Engineer: The target is the RCK N-terminal domain of MthK, a calcium-gated potassium channel from Methanothermobacter thermautotrophicus.

Target: SRHVVICGWSESTLECLRELRGSEVFVLAEDENVRKKVLRSGANFVHGDPTRVSDLEKANVRGARAVIVDLESDSETIHCILGIRKIDESVRIIAEAERYENIEQLRMAGADQVIS

Starting minibinder: MPKNRSSEVNREVKEHADRQFEEKAGLLEKLLSVELTDAQKQKAKERLEQQLLDLVDEQVPGGELEAVRELLERNR

Structure prediction before any mutation:
Amino acid sequence: SRHVVICGWSESTLECLRELRGSEVFVLAEDENVRKKVLRSGANFVHGDPTRVSDLEKANVRGARAVIVDLESDSETIHCILGIRKIDESVRIIAEAERYENIEQLRMAGADQVIS
Amino acid sequence: MPKNRSSEVNREVKEHADRQFEEKAGLLEKLLSVELTDAQKQKAKERLEQQLLDLVDEQVPGGELEAVRELLERNR
């Protein structure tokens, strides 16, 4: 696989990924302001709830090069990670922790790397 | 409509964009086994900086530095 999925929104991650050759970027989010930003940037937008398995499947997280999770709360991030792991036990998950105290919980949920 | 940003705000946004990008690029390059060239990194940093400046102009029209810092933290 050669695509990357962003669950949520991060301008820095999107800009980094746009420079990667051969990778398409898909952003899964519910927020209309995020949709507008993603479309303006030229990336692909998938409307959905990153904590729902069916929406994660719609965003094609299975077999992605990586799934990057950057949601508003660590609770949402944990739910998203758990959902991804129900779909694909091996896909690379990079997650942002909102609070330092939750890094280990994110790793236990299935994140391969946690950014604080 | 152009905004009258102070040099301190411009510097704050640039420093934030550079730092934010370097942290994520270094990690993503390692995890995805790819390397961005210096030219690619500079282009991405400039795009990120401009996006953040546009956001500041839209959401902090008075250009007050502490409000800008709060906005930047929310958009990490």

Analyst: All structures and outcomes here are computed, and none is confirmed by experiment.

Engineer: Round one makes binder replacements E23L and L48F. The start has no reliable pose, so its contacts are unknown. Would you agree that the variant binds better?

Analyst: Yes, it is predicted to, and becomes the template for further changes. F48, in helix 2, rests against target E11 and S12, while L23, in helix 1, grazes target I115. Added nonpolar surface may help, but neither replacement is isolated.

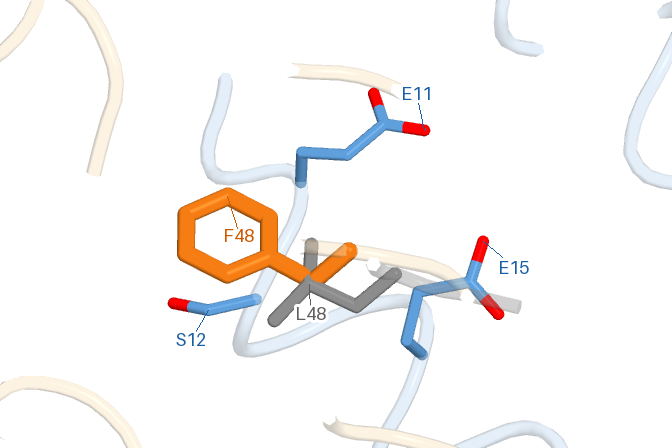
L48F with target E11, S12 and E15; the old side chain is gray, the new one orange and target residues blue. Here and below, any dashes link polar atoms that lie close in one sampled model; the text follows the consensus of the predictions, so the two can differ.

Engineer: V34Y changes a loop residue lying against target L20. How does it rank?

Analyst: Far below the template in predicted binding, with no dependable pose. Tyrosine may be too bulky there.

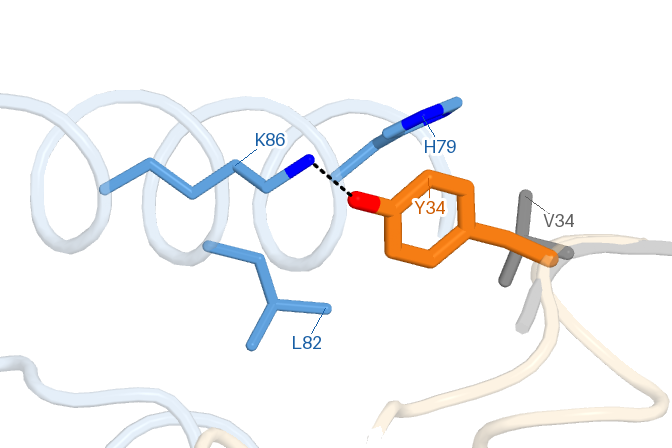
V34Y, with the old binder overlaid on the new pose, and target H79, L82 and K86.

Engineer: Next come F21T, K30D and S33G. F21 contacts target S12 and C16, K30 grazes target R92, and S33 has no steady partner. How does the interaction change?

Analyst: It is greatly enhanced in the prediction, and all three join the template. T21 only brushes phenylalanine's former partners, and D30 and G33 make no lasting contact. However, binder K24, L27 and L28 gain packing against target S12, I94 and L17, respectively. Removing the ring may let helix 1 settle closer, though the credit cannot be divided.

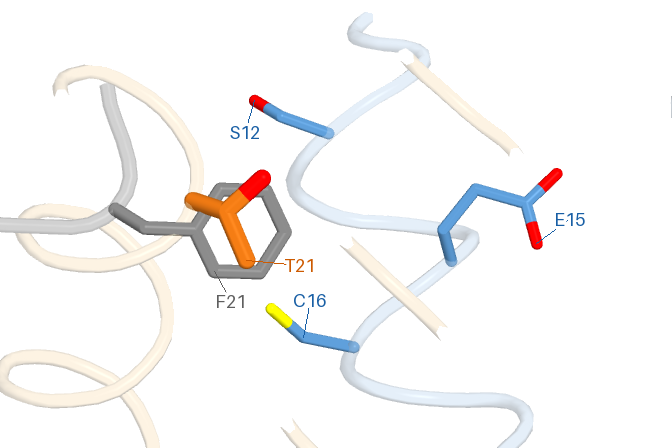
F21T with target S12, E15 and C16.

Engineer: A44, in helix 2, sits against target E15 and C16. Is A44Y worse than the template?

Analyst: Yes, its predicted binding is far worse, and no reliable pose remains. A ring probably cannot fit where the methyl meets the target helix.

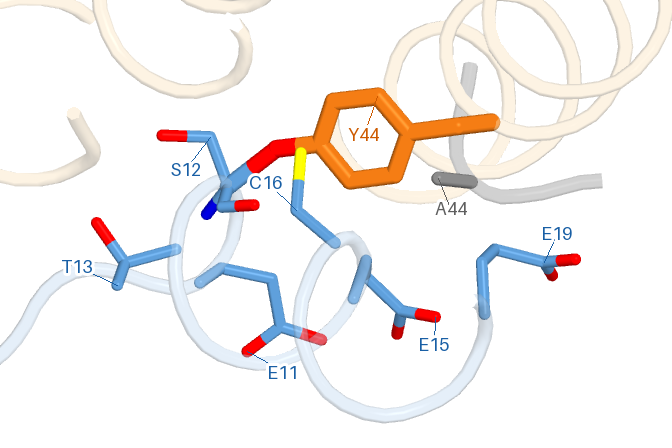
A44Y with target S12, E15, C16 and E19.

Engineer: Take L32Q, G33Q and R47N. L32 touches target R65, with a backbone hydrogen bond. G33 has no steady partner. R47 lies against target E15 and R18 and salt-bridges target E19. Is this binder weaker?

Analyst: Much weaker, by prediction, with no trustworthy pose. Losing a nonpolar side chain or a charge pair could each contribute.

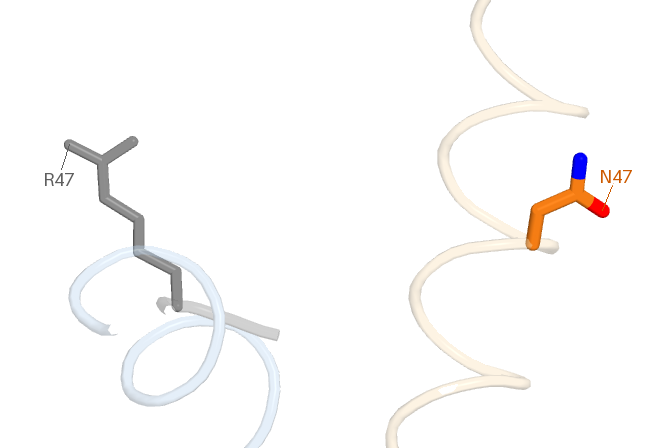
R47N, with the old binder overlaid on the new pose.

Engineer: Now L36F, A44H and F48L. Loop residue L36 covers target C16, E19 and L20; A44 meets target E15 and C16; F48 meets target E11 and S12. Suppose I claim this binds better?

Analyst: I disagree: it is predicted far worse, without a dependable pose. Crowding at position 44 is plausible, as with tyrosine, but the other replacements may share the blame.

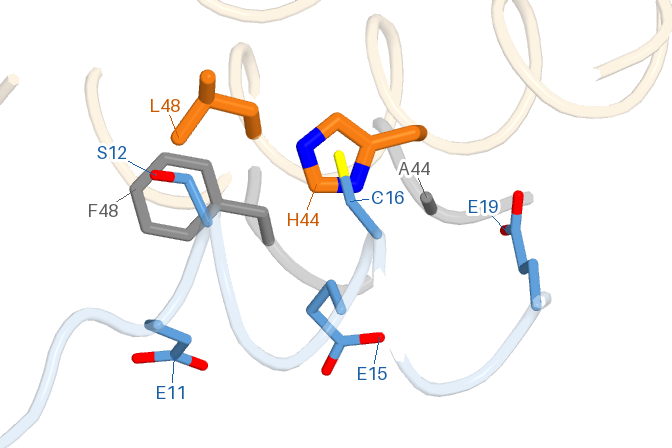
A44H and F48L with target E11, S12, E15, C16 and E19.

Engineer: K43, in helix 2, rests on target E19. Where does K43R rank?

Analyst: Above the template in the prediction, so it is carried forward. R43 keeps that contact and adds a salt bridge, plausibly because its broad guanidinium group reaches the carboxylate more easily. Binder D30 also gains a salt bridge with target R92.

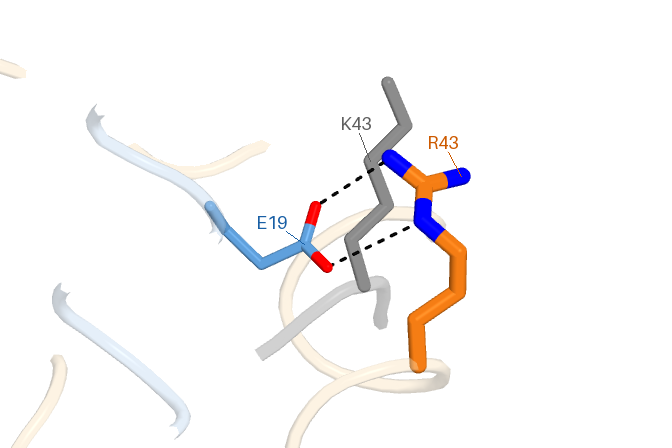
K43R with target E19.

Engineer: L31, in helix 1, contacts target strand residues V4, A66, I68 and I94, and L36 touches target E19 and L20. What do L31Q and L36W do?

Analyst: They leave predicted binding about the same, and the template stays. Q31 hydrogen-bonds to target R92 and lies against target I94 and Q113, while W36 adds target C16. These contacts may offset the lost nonpolar packing.

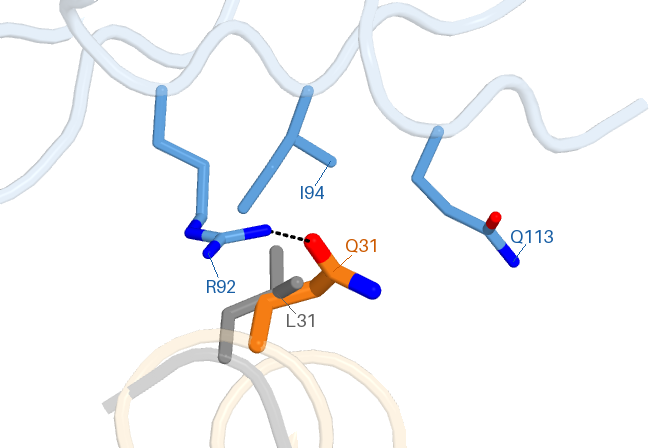
L31Q, with the old binder overlaid on the new pose, and target R92, I94 and Q113.

Engineer: Consider H16F, K24F and V34I. H16 has no steady partner, and V34 touches target L20. K24 hydrogen-bonds to target S10 and S12 and salt-bridges target E96. Is the variant worse?

Analyst: Yes, far worse as modelled. F24 lies against target I6, T13, C16 and L17, I34 only grazes target L20, and F16 stays unengaged. Losing lysine's polar bonds is a likely cause, though not an isolated one.

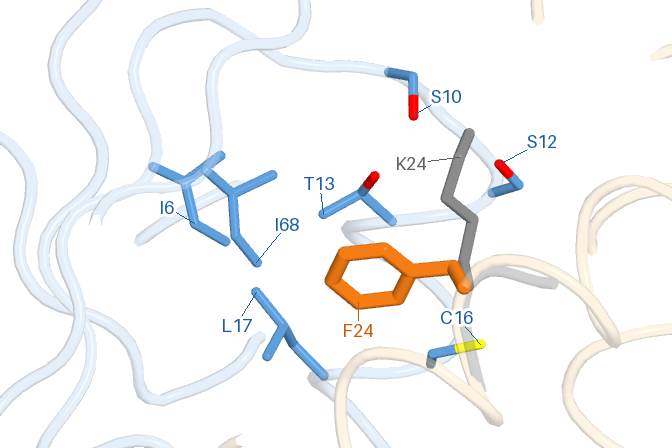
K24F with target I6, S10, S12, T13, C16 and L17.

Engineer: A44Y returns with F48Q, changing the residues against target E15 and C16, and E11 and S12, respectively. Does that weaken binding?

Analyst: Greatly, by prediction, and the pose becomes uncertain. A44Y was already damaging alone, so this says little about glutamine.

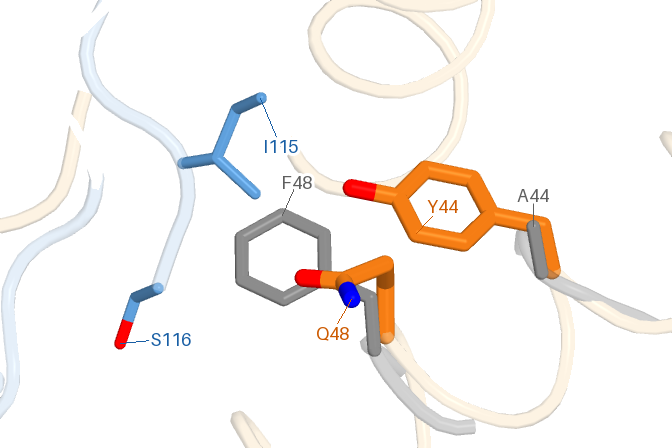
A44Y and F48Q, with the old binder overlaid on the new pose, and target I115 and S116.

Engineer: Helix 1 takes Q20Y, L23V and L32Y. Q20 brushes target S12 and E96, L23 meets target I115, and L32 now meets target V4 and V25. Would you agree this binds better?

Analyst: No, it is predicted about equal, and is not kept. Both tyrosines retain their predecessors' partners, while V23 only grazes target I115. Position 32 apparently has room for a ring.

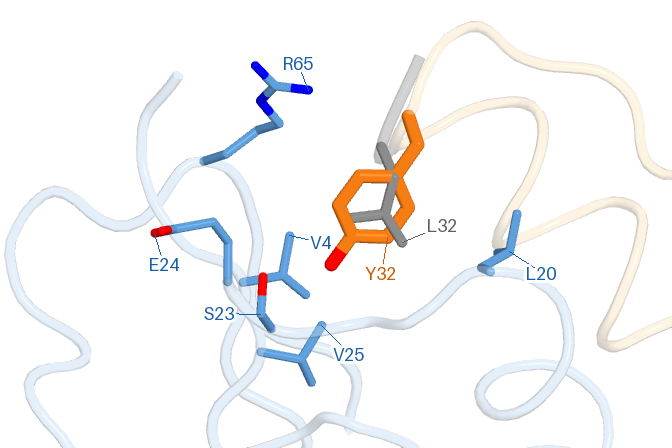
L32Y with target V4, L20, V25 and R65.

Engineer: How do R19E, T21V and Q51N rank together? R19 has no steady partner, T21 brushes target S12 and C16, and Q51, in helix 2, hydrogen-bonds to target E11 and E15.

Analyst: Below the template in predicted binding. V21 rests on target C16, and binder E19 stays unengaged. N51 keeps only the bond to target E11, perhaps being too short to span both glutamates, though its effect is not isolated.

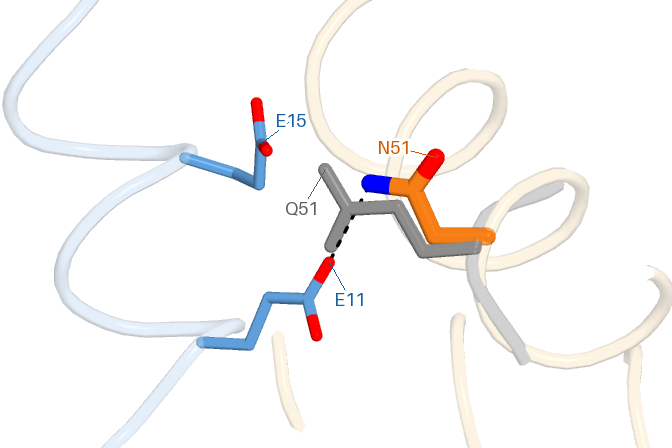
Q51N, with the old binder overlaid on the new pose, and target E11 and E15.

Engineer: L31V and Q51P replace the leucine on the target strands and the glutamine bonded to target E11 and E15. How is the interaction altered?

Analyst: Hardly at all in predicted strength, so the template stands. V31 contacts target R92 and I94, and P51 merely brushes target E11. The contacts do not explain this tolerance, which casts doubt on blaming the previous round on a lost Q51 bond.

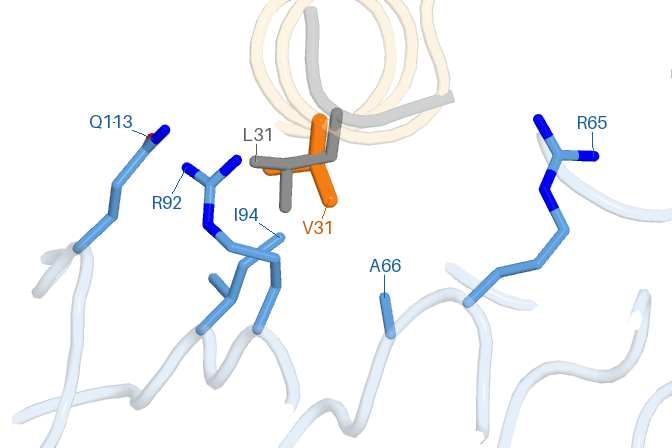
L31V, with the old binder overlaid on the new pose, and target A66, R92 and I94.

Engineer: L27, in helix 1, lies on target I68 and I94. Is L27I worse?

Analyst: No, it is predicted roughly equivalent, and leucine stays. I27 keeps only target I68, suggesting that a similar nonpolar side chain suffices.

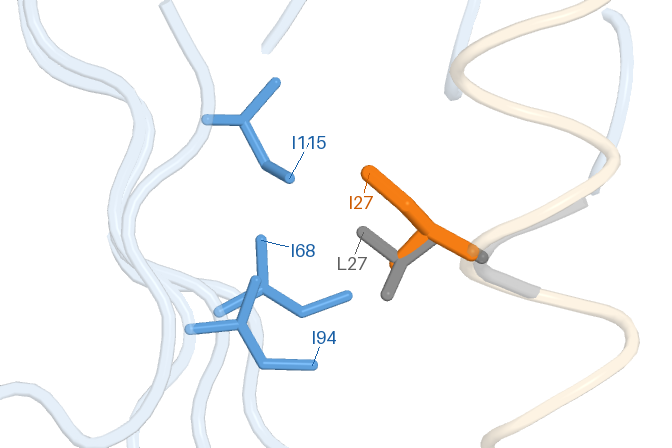
L27I with target I68, I94 and I115.

Engineer: L32Q now comes alone, replacing the leucine against target V4 and V25. Is the binder weaker?

Analyst: Yes, far weaker by prediction, with no reliable pose. A polar amide probably suits those valines poorly, whereas leucine or a tyrosine ring can cover them.

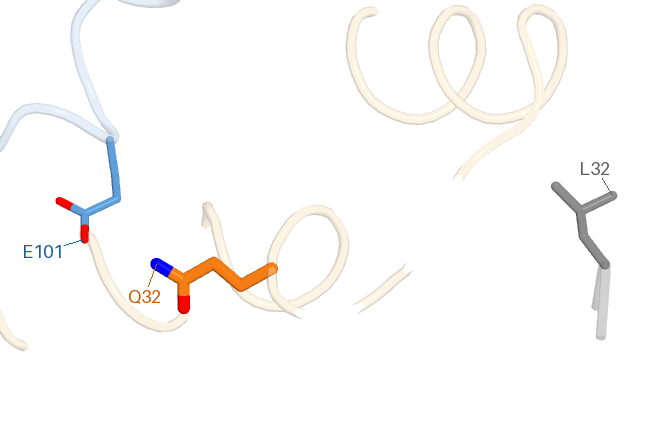
L32Q, with the old binder overlaid on the new pose, and target E101.

Engineer: Take A25L, R43N and R47D. A25 grazes target C16, R43 salt-bridges target E19, and R47 salt-bridges target E15 and E19. Do you agree that this binds better?

Analyst: No, predicted binding is far worse. L25 rests on target C16, but those salt bridges vanish, and D47 puts negative charge beside both glutamates. Lost attraction and new repulsion probably matter, though the replacements are not separated.

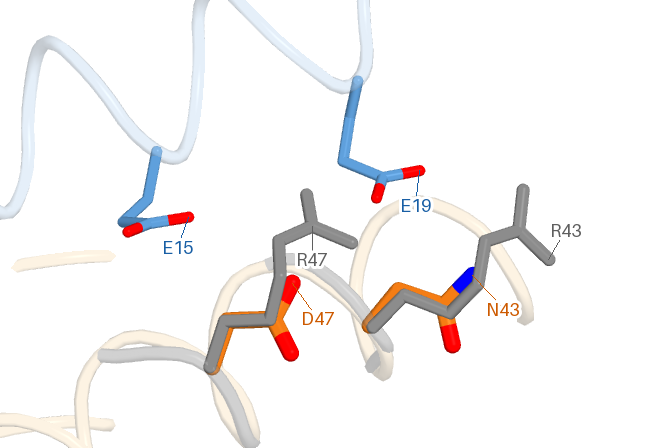
R47D and R43N, with the old binder overlaid on the new pose, and target E15 and E19.

Engineer: Which design ranks best overall?

Analyst: The round seven template, predicted far better than the start. It carries F21T, E23L, K30D, S33G, K43R and L48F.

Sequence: MPKNRSSEVNREVKEHADRQTELKAGLLEDLLGVELTDAQKQRAKERFEQQLLDLVDEQVPGGELEAVRELLERNR

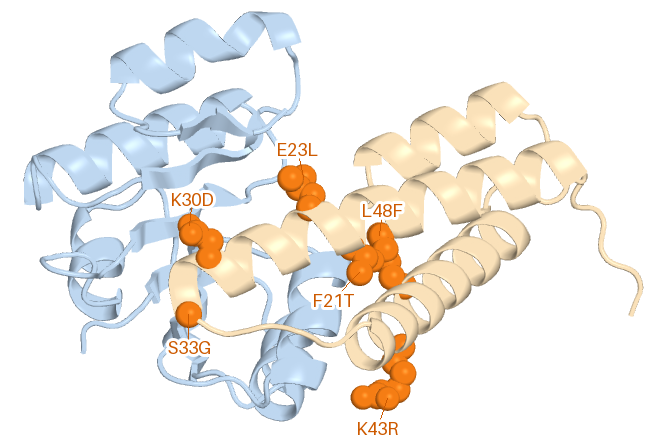
The final complex, with the target pale blue, the binder pale orange and side chains that differ from the start as orange spheres.

Engineer: What does this target want from a binder?

Analyst: The predictions favor nonpolar side chains at binder positions 23, 27 and 32 against the target's strands, and at 28, 34 and 36 around target L20. Binder K24 supplies polar bonds, while R43 and R47 complement the acidic target helix at E15 and E19. Beside them, the favored design keeps a small A44 and an aromatic F48. Positions 31 and 51 appear more forgiving.

Avoid tyrosine at 34, bulk at 44 and glutamine at 32. Combined replacements also argue, less directly, against phenylalanine at 21 or 24 and negative charge at 47.